# Reading a nanobody interface on an Aquimarina DUF1801 protein

A phenylalanine ring projects from a helix of the target, a DUF1801 domain-containing protein from Aquimarina. Around it lies a mostly helical site that mixes hydrophobic, polar and charged side chains.

Target sequence: MNPVETYIFEQSENKQQILTFFHDLFVNQYGLTANIKWKIPTYYGKTWVTYLNPDKKKDGIHVCFVRGNELSEKHSILKAEGRKMVKSMYVDSLDKIPYEQFIDCIKEAITLDKTVKYKAPNSKK

Starting nanobody: QVQLVESGGGLVQAGGSLRLSCAASGFETEPILRAWYRQAPGKEREWVAAIWKTGSMKKYADSVKGRFTISRDNAKNTVYLQMNSLKPEDTAVYYCYVLNFGSYWGQGTQVTVSA

Here is the predicted structure of the unmutated complex.
Amino acid sequence: MNPVETYIFEQSENKQQILTFFHDLFVNQYGLTANIKWKIPTYYGKTWVTYLNPDKKKDGIHVCFVRGNELSEKHSILKAEGRKMVKSMYVDSLDKIPYEQFIDCIKEAITLDKTVKYKAPNSKK
Amino acid sequence: QVQLVESGGGLVQAGGSLRLSCAASGFETEPILRAWYRQAPGKEREWVAAIWKTGSMKKYADSVKGRFTISRDNAKNTVYLQMNSLKPEDTAVYYCYVLNFGSYWGQGTQVTVSA
Repeated sequence: MNPVETYIFEQSENKQQILTFFHDLFVNQYGLTANIKWKIPTYYGKTWVTYLNPDKKKDGIHVCFVRGNELSEKHSILKAEGRKMVKSMYVDSLDKIPYEQFIDCIKEAITLDKTVKYKAPNSKK
Repeated sequence: QVQLVESGGGLVQAGGSLRLSCAASGFETEPILRAWYRQAPGKEREWVAAIWKTGSMKKYADSVKGRFTISRDNAKNTVYLQMNSLKPEDTAVYYCYVLNFGSYWGQGTQVTVSA
């Protein structure tokens, strides 16, 4: 069992369902490379694209885009919540996900990764 | 290219049943999600039922729970919606939605439930 699968297995049943769905989507449909960094699942194209952050108190997952500030403003499902770069969507049930809107977000994020050089404040990636 | 072909809609009296089918072609792998949505005149499109590839999990909107059943036949790449105990409030255009390397919608099939 790879490290991400082990991580997912250790979560609550509800979080496992959500994490497994996004892992399959990111890896098997969009070809992102999965890793565990900072004790959470992280997903890479040329650089870091997205990560899945289980909420510490609620039974749900924050689906986060590293370069959220560089995505189109039309993606209203993504919230900055005071963060400079990252935007995220909180998910506590698979039936509540706005799938078409989310697919637009991930497609744009992957295109951004492939075509626009990452401008990190301290250039770590 | 992906094609979704919906069938099974029609006119039915309250209390009756209909079975919707959505046959998919052009997919190389099993869809990660198959779902039914509906849209009544003057209303926003609403989720009705879904079946996920992972664990074959099924979920239903509260308004249809116990009356509708989603199922799939992977050999035929088809998802079904069995609709029992139909009510006039179920009158809508029903849309098949498939998530598999993108979002795909069927053209819709009309369901009309008369009193």

That ring is the target's Phe21. Numbering runs sequentially along each chain and follows no antibody scheme. All structures here are computed rather than measured, so every effect on binding is a prediction. Each trial applies swaps to the baseline, the best nanobody so far.

## CDR3 and the neighbouring loops

Problem: Do K58A, F101A and S103Y make the starting nanobody stick better?

Solution: Yes, predicted binding improves, and this becomes the baseline. In CDR3, Ala101 keeps the phenylalanine's backbone hydrogen bond and packing with target Gln29 and extends both to target Tyr30. Serine 103 lies against target Glu100; the longer tyrosine also reaches target Ile103 and hydrogen-bonds to target Asp104. Position 58 makes no steady contact either way. Binder Thr29 gains a hydrogen bond to target Gln29 as binder Asn100 loses its own. No swap can be credited alone.

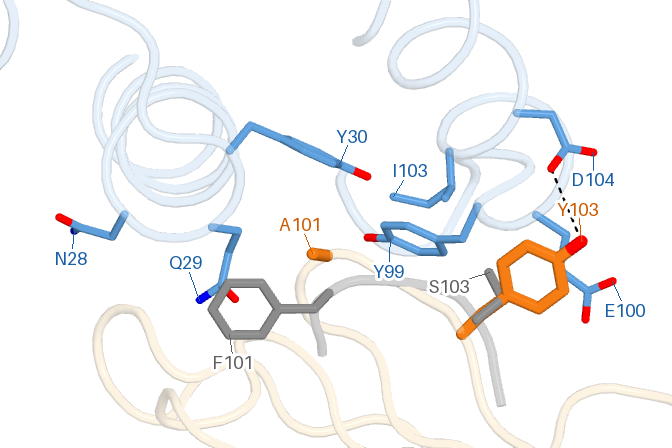
F101A and S103Y, with old side chains gray, new ones orange, and target residues including Gln29, Tyr30 and Asp104 blue. The close-ups each come from a single predicted structure, whose polar contacts are dashed; the text counts only contacts that most of the models share.

Problem: Do I32V, N100Q, G102V and Y103R strengthen the binder's hold?

Solution: No, predicted binding gets much weaker, with no reliable placement on the target. Valine may underfill the space that CDR1's Ile32 occupies beside target Phe21 and Leu25, and arginine removes binder Tyr103's ring.

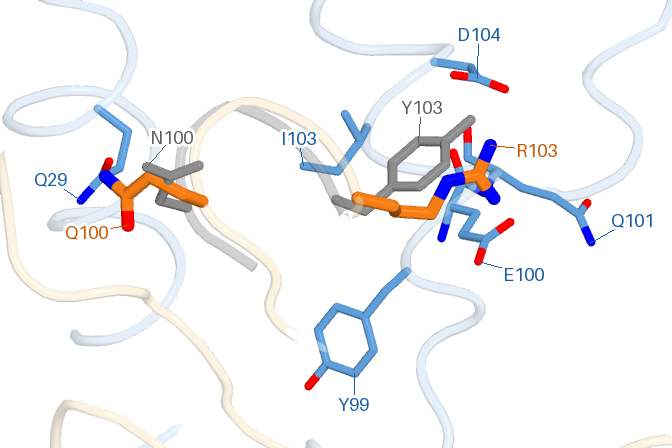
Y103R and N100Q, overlaid on the baseline pose near target Gln29, Glu100 and Asp104.

Problem: Estimate whether W52Y, T54I, N100S and Y103E improve, impair or maintain binding.

Solution: They likely impair it severely. Binder Glu103 brings negative charge close to target Glu100 and Asp104, a plausible source of repulsion. In CDR2, Tyr52 still hydrogen-bonds to target Tyr99 but loses tryptophan's packing there and on target Asp95. Binder Ile54's added contact with target Phe21 does not rescue the set.

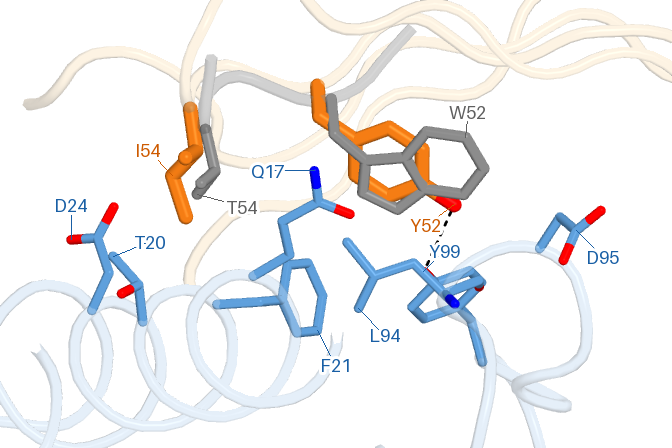
W52Y and T54I near target Thr20, Phe21, Leu94 and Tyr99.

Problem: True or false: the Y97P, L99W, Y103F variant binds less tightly than the baseline.

Solution: True, it is predicted to bind far less tightly, and its pose is uncertain. Tryptophan may be too large for binder Leu99's place among target Phe21, Tyr99 and Ile103, while proline could distort the base of CDR3.

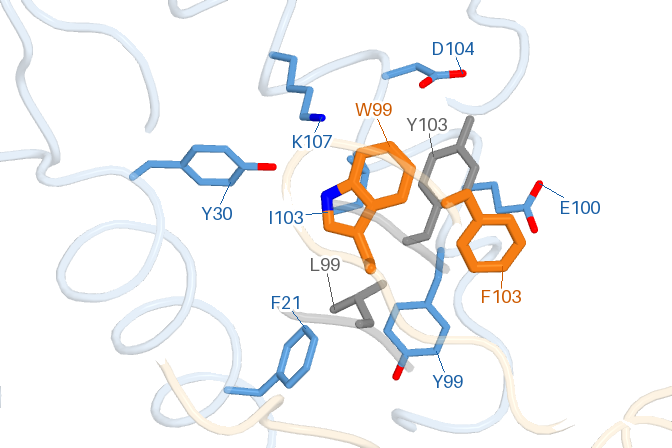
L99W and Y103F, overlaid on the baseline pose near target Phe21, Tyr99 and Ile103.

## CDR1, CDR2 and the rim of the site

Problem: Would E30D help the binder stick?

Solution: No, predicted binding stays roughly where it was, and the baseline stands. Binder Glu30 only grazes target Gln29. Aspartate hydrogen-bonds to it through the backbone, an interaction that needs no particular side chain.

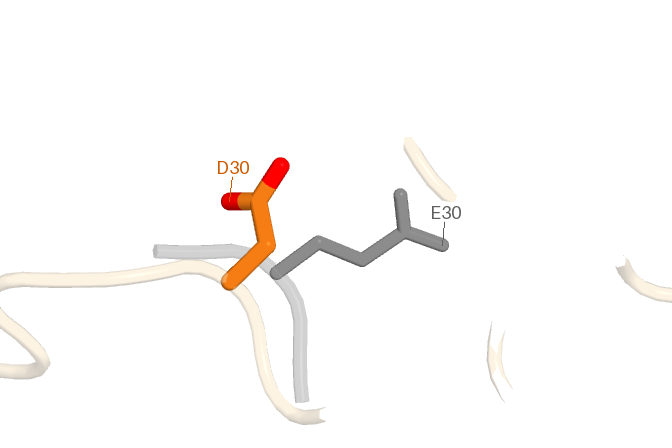
E30D, with no target residue close enough to draw.

Problem: Do K53V, N100G and Y103H tighten the binder's grip?

Solution: No, modelled binding weakens greatly, and no dependable complex emerges. Valine cannot reproduce binder Lys53's salt bridge to target Asp24. Glycine may also loosen CDR3, and histidine may replace tyrosine poorly.

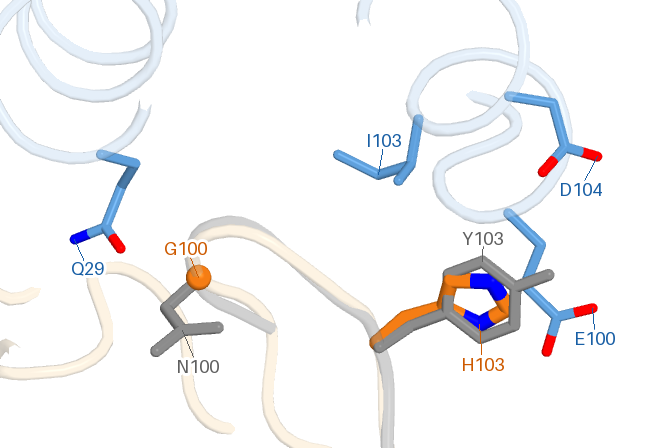
Y103H and N100G near target Gln29, Glu100, Ile103 and Asp104.

Problem: Are I32K, T54S, M57F and K59N likely to improve, impair or maintain binding?

Solution: They likely impair it greatly, leaving the pose unresolved. Lysine at binder position 32 would put charge against hydrophobic target Phe21 and Leu25, while asparagine gives up binder Lys59's salt bridge to target Asp95. Either could contribute.

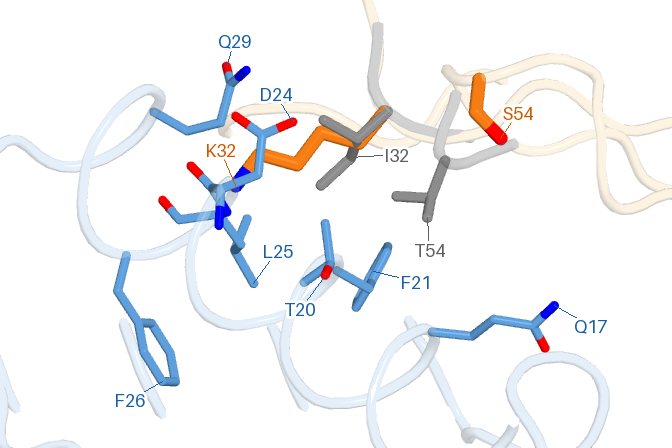
I32K and T54S, overlaid on the baseline pose near target Thr20, Phe21 and Leu25.

Problem: True or false: W52I, K53R, N100Y and Y103R together loosen binding.

Solution: True, predicted binding is far looser, with no trustworthy arrangement of the partners. One suspect is the loss of binder Trp52, whose broad ring spans target Phe21, Leu94, Asp95 and Tyr99. Isoleucine offers much less surface.

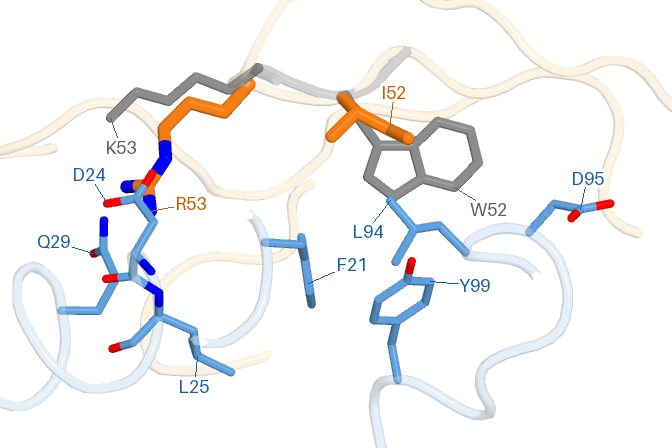
W52I and K53R, overlaid on the baseline pose near target Phe21, Asp24 and Tyr99.

Problem: Does the binder stick better with I32T, T54A and G102R?

Solution: No, it is expected to bind much worse, and it cannot be placed with confidence. Threonine makes a largely hydrophobic CDR1 contact smaller and more polar, alanine trims the side chain facing target Thr20, and arginine may be repelled by target Lys107.

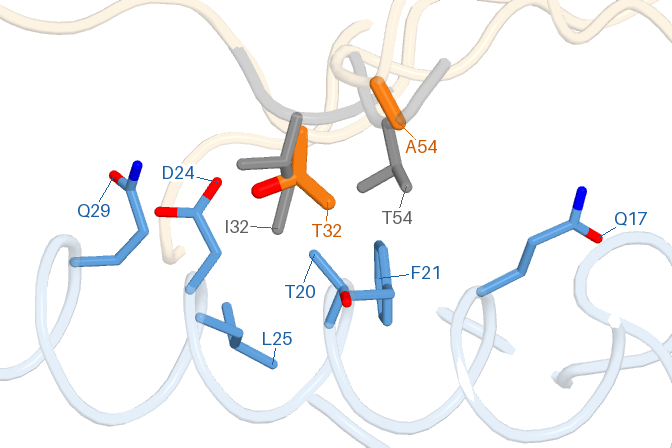
I32T and T54A, overlaid on the baseline pose near target Thr20, Phe21 and Leu25.

Problem: Do T29V, K59H and G102I strengthen the hold on the target?

Solution: No, computed binding gets far weaker, and the geometry is uncertain. Valine lacks binder Thr29's hydroxyl for bonding to target Gln29. Histidine, shorter than lysine and mostly neutral, probably suits target Asp95 less well.

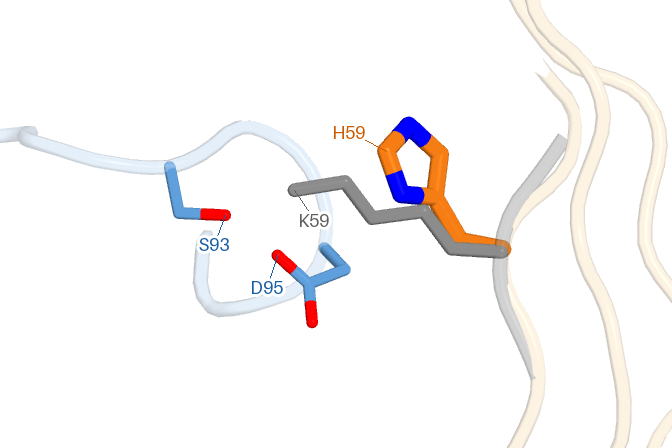
K59H, overlaid on the baseline pose near target Ser93 and Asp95.

Problem: Estimate the effect of T29N, L33R, G102R and Y103L on binding.

Solution: They likely impair it heavily, and no convincing pose results. Arginines replace binder Leu33, which rests on target Tyr99, and binder Gly102, near target Lys107. Neither setting seems suited to positive charge, though the other swaps may share the blame.

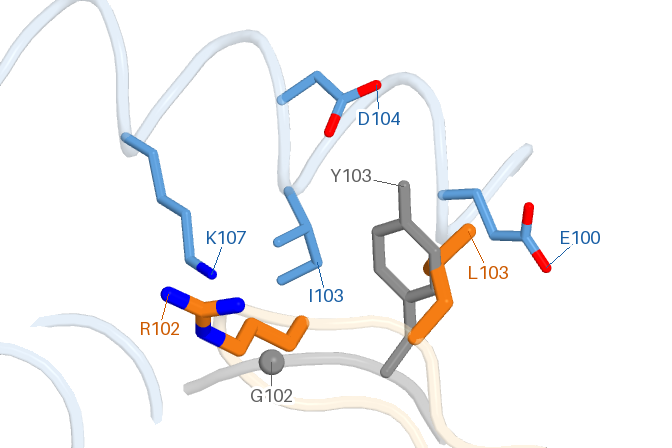
Y103L and G102R, overlaid on the baseline pose near target Ile103, Asp104 and Lys107.

## The tip of CDR3

Problem: True or false: the A101S variant binds less tightly than the baseline.

Solution: False; predicted binding is roughly equal, and alanine stays. Serine, also small, preserves the packing against target Gln29 and Tyr30. The backbone hydrogen bond to Gln29 goes, while binder Lys53 gains packing against target Asp24.

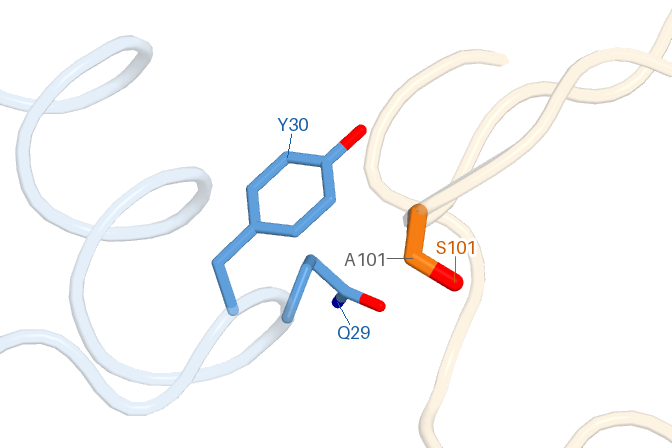
A101S beside target Gln29 and Tyr30.

Problem: Does G102D make the binder stick better?

Solution: Yes, predicted binding improves, and the swap joins the baseline. Glycine only brushes target Ile103 and Lys107, whereas aspartate forms a salt bridge with that lysine. Matching this positive charge on an otherwise acidic site probably explains the gain.

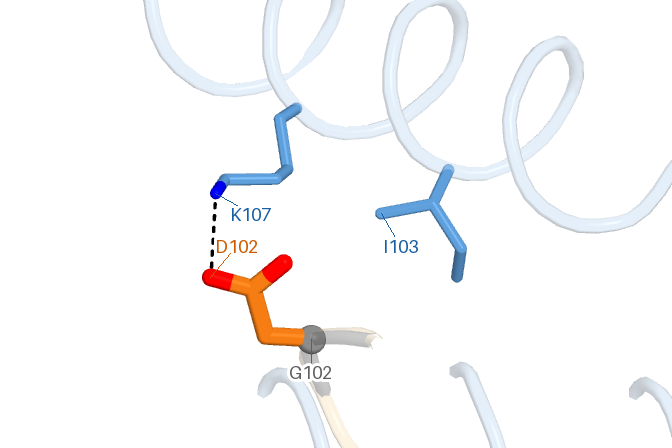
G102D beside target Ile103 and Lys107.

## The aromatic patch and its borders

Problem: Does W52F strengthen the binder's hold?

Solution: No, predicted binding gets weaker. Phenylalanine still meets target Phe21 and Leu94 but loses target Asp95 and Tyr99, and it has no ring NH to hydrogen-bond to the latter. Binder Lys59 also loses its polar links to target Ser93 and Asp95, suggesting that tryptophan helps seat the surrounding CDR2.

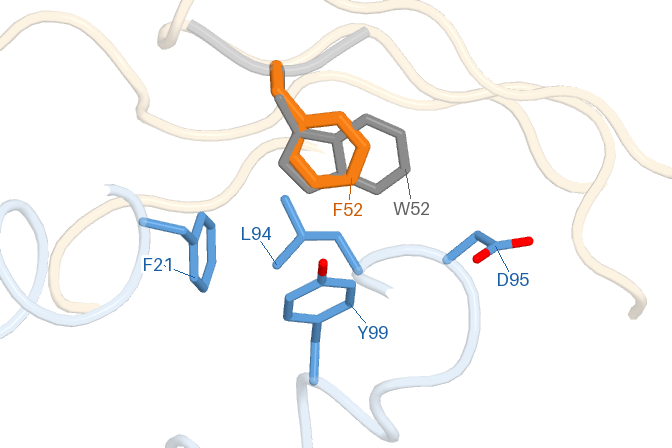
W52F among target Phe21, Leu94, Asp95 and Tyr99.

Problem: Estimate whether L99Q improves, impairs or maintains binding.

Solution: It likely impairs binding. Binder Leu99 nestles among target Phe21, Tyr99 and Ile103, but glutamine retains only Ile103. A polar amide seems a poor match for this hydrophobic cluster, even though nearby binder tyrosines pick up contacts.

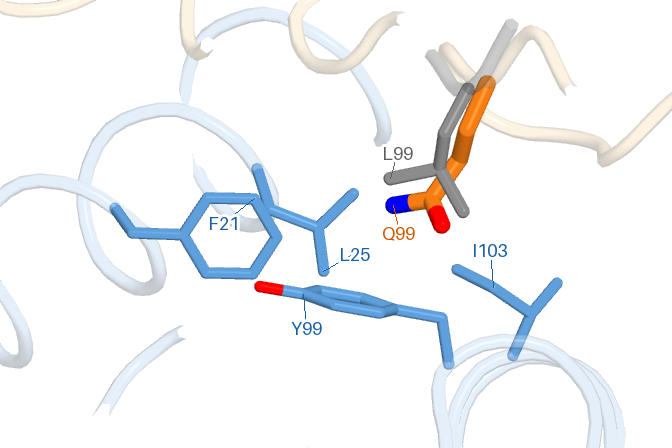
L99Q among target Phe21, Leu25, Tyr99 and Ile103.

Problem: True or false: the I32W variant binds less tightly than the baseline.

Solution: True, and the predicted loss is large. Tryptophan keeps target Phe21 but trades target Leu25 and Gln29 for Thr20 and Asp24. Binder Thr29 and Glu30 lose their hydrogen bonds to target Gln29, and binder Trp52 parts from target Phe21. The bulky ring appears to displace its neighbours.

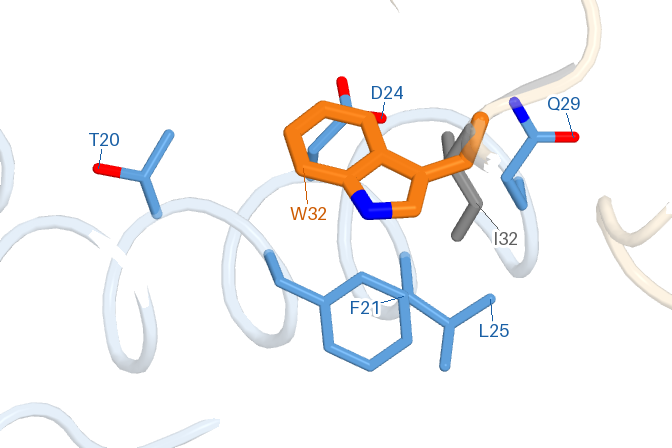
I32W near target Thr20, Phe21, Asp24, Leu25 and Gln29.

Problem: Would the binder stick better with K59I?

Solution: No, predicted binding worsens. Isoleucine still touches target Asp95, but lysine's salt bridge to it and hydrogen bond to target Ser93 disappear. Packing alone apparently cannot replace the charged amine.

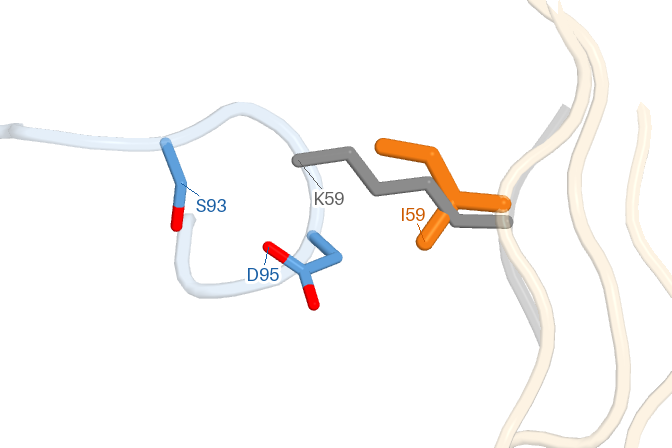
K59I beside target Ser93 and Asp95.

Problem: Does A101V give the binder a firmer hold?

Solution: No, modelled binding gets weaker. Valine keeps the packing against target Gln29 and Tyr30 but loses the backbone hydrogen bond to Gln29. Serine loses that bond without penalty, so the contacts do not explain the difference. Valine's branched bulk may strain the loop.

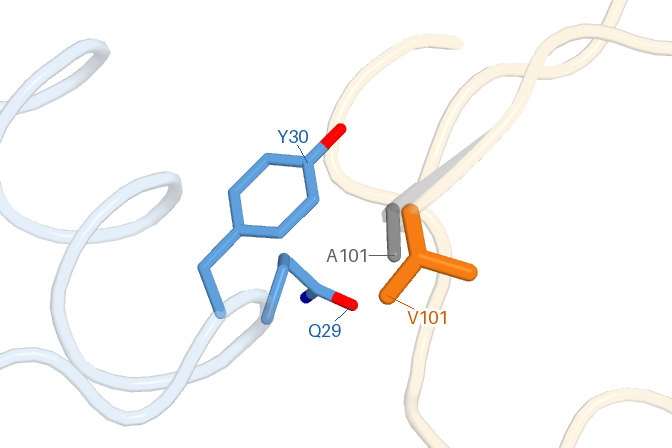
A101V beside target Gln29 and Tyr30.

Problem: Estimate whether I32L, G55L, M57L and N100A improve, impair or maintain binding.

Solution: They likely improve it, and the variant becomes the baseline. Binder Leu32 keeps isoleucine's contacts with target Phe21, Leu25 and Gln29 and adds target Asp24. Binder Leu55, Leu57 and Ala100 only skim the surface. Methionine's packing on target Leu94 fades, as does binder Trp47's on target Asp95. A better fit at position 32 is plausible, but no trial isolates it.

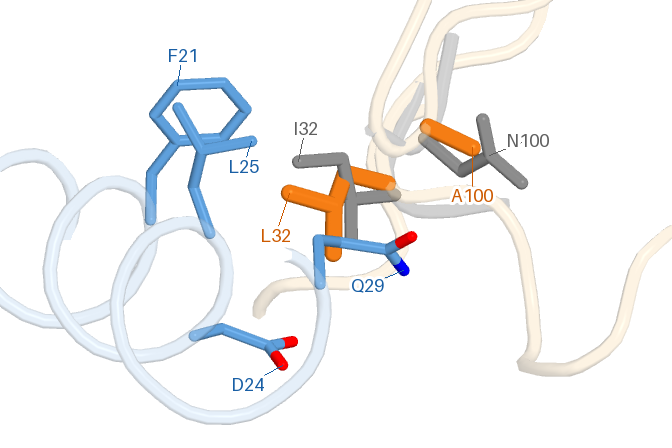
I32L and N100A near target Phe21, Asp24, Leu25 and Gln29.

## The whole interface

The best design carries I32L, G55L, M57L, K58A, N100A, F101A, G102D and S103Y, and is predicted to bind far better than the starting nanobody.

Final sequence: QVQLVESGGGLVQAGGSLRLSCAASGFETEPLLRAWYRQAPGKEREWVAAIWKTLSLAKYADSVKGRFTISRDNAKNTVYLQMNSLKPEDTAVYYCYVLAADYYWGQGTQVTVSA

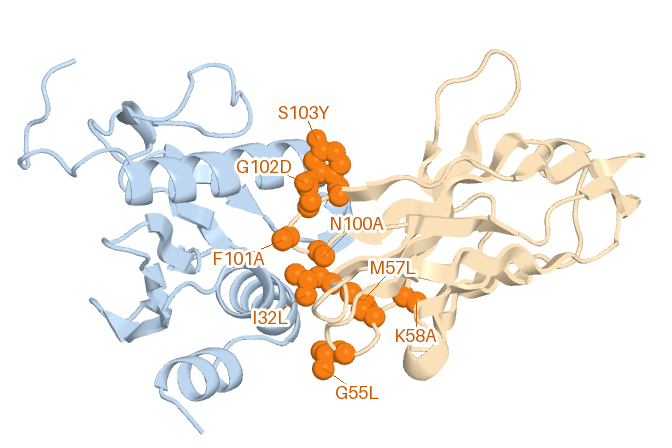
The final complex, with the target pale blue, the binder pale orange and side chains that differ from the start as orange spheres.

The predictions favor a closely fitted hydrophobic centre over target Phe21 and Tyr99. On the binder, that means tryptophan at 52 for its breadth and hydrogen bond, leucine at 99, and a medium aliphatic side chain at 32.

Around this centre they favor complementary charges: binder Lys59 with target Asp95, binder Asp102 with target Lys107 and, though never tested alone, binder Lys53 with target Asp24. A small residue at binder position 101 suits the approach to target Gln29 and Tyr30. Binder Tyr103 covers target Glu100 and Ile103, although its support comes only from combined swaps and its bond to target Asp104 is absent from the final model.

The predictions disfavor tryptophan at binder position 32, a smaller ring at 52, a polar side chain at 99, branching at 101 and loss of charge at 59. More tentatively, they argue against placing an acid beside target Glu100 and Asp104, or a base beside target Lys107.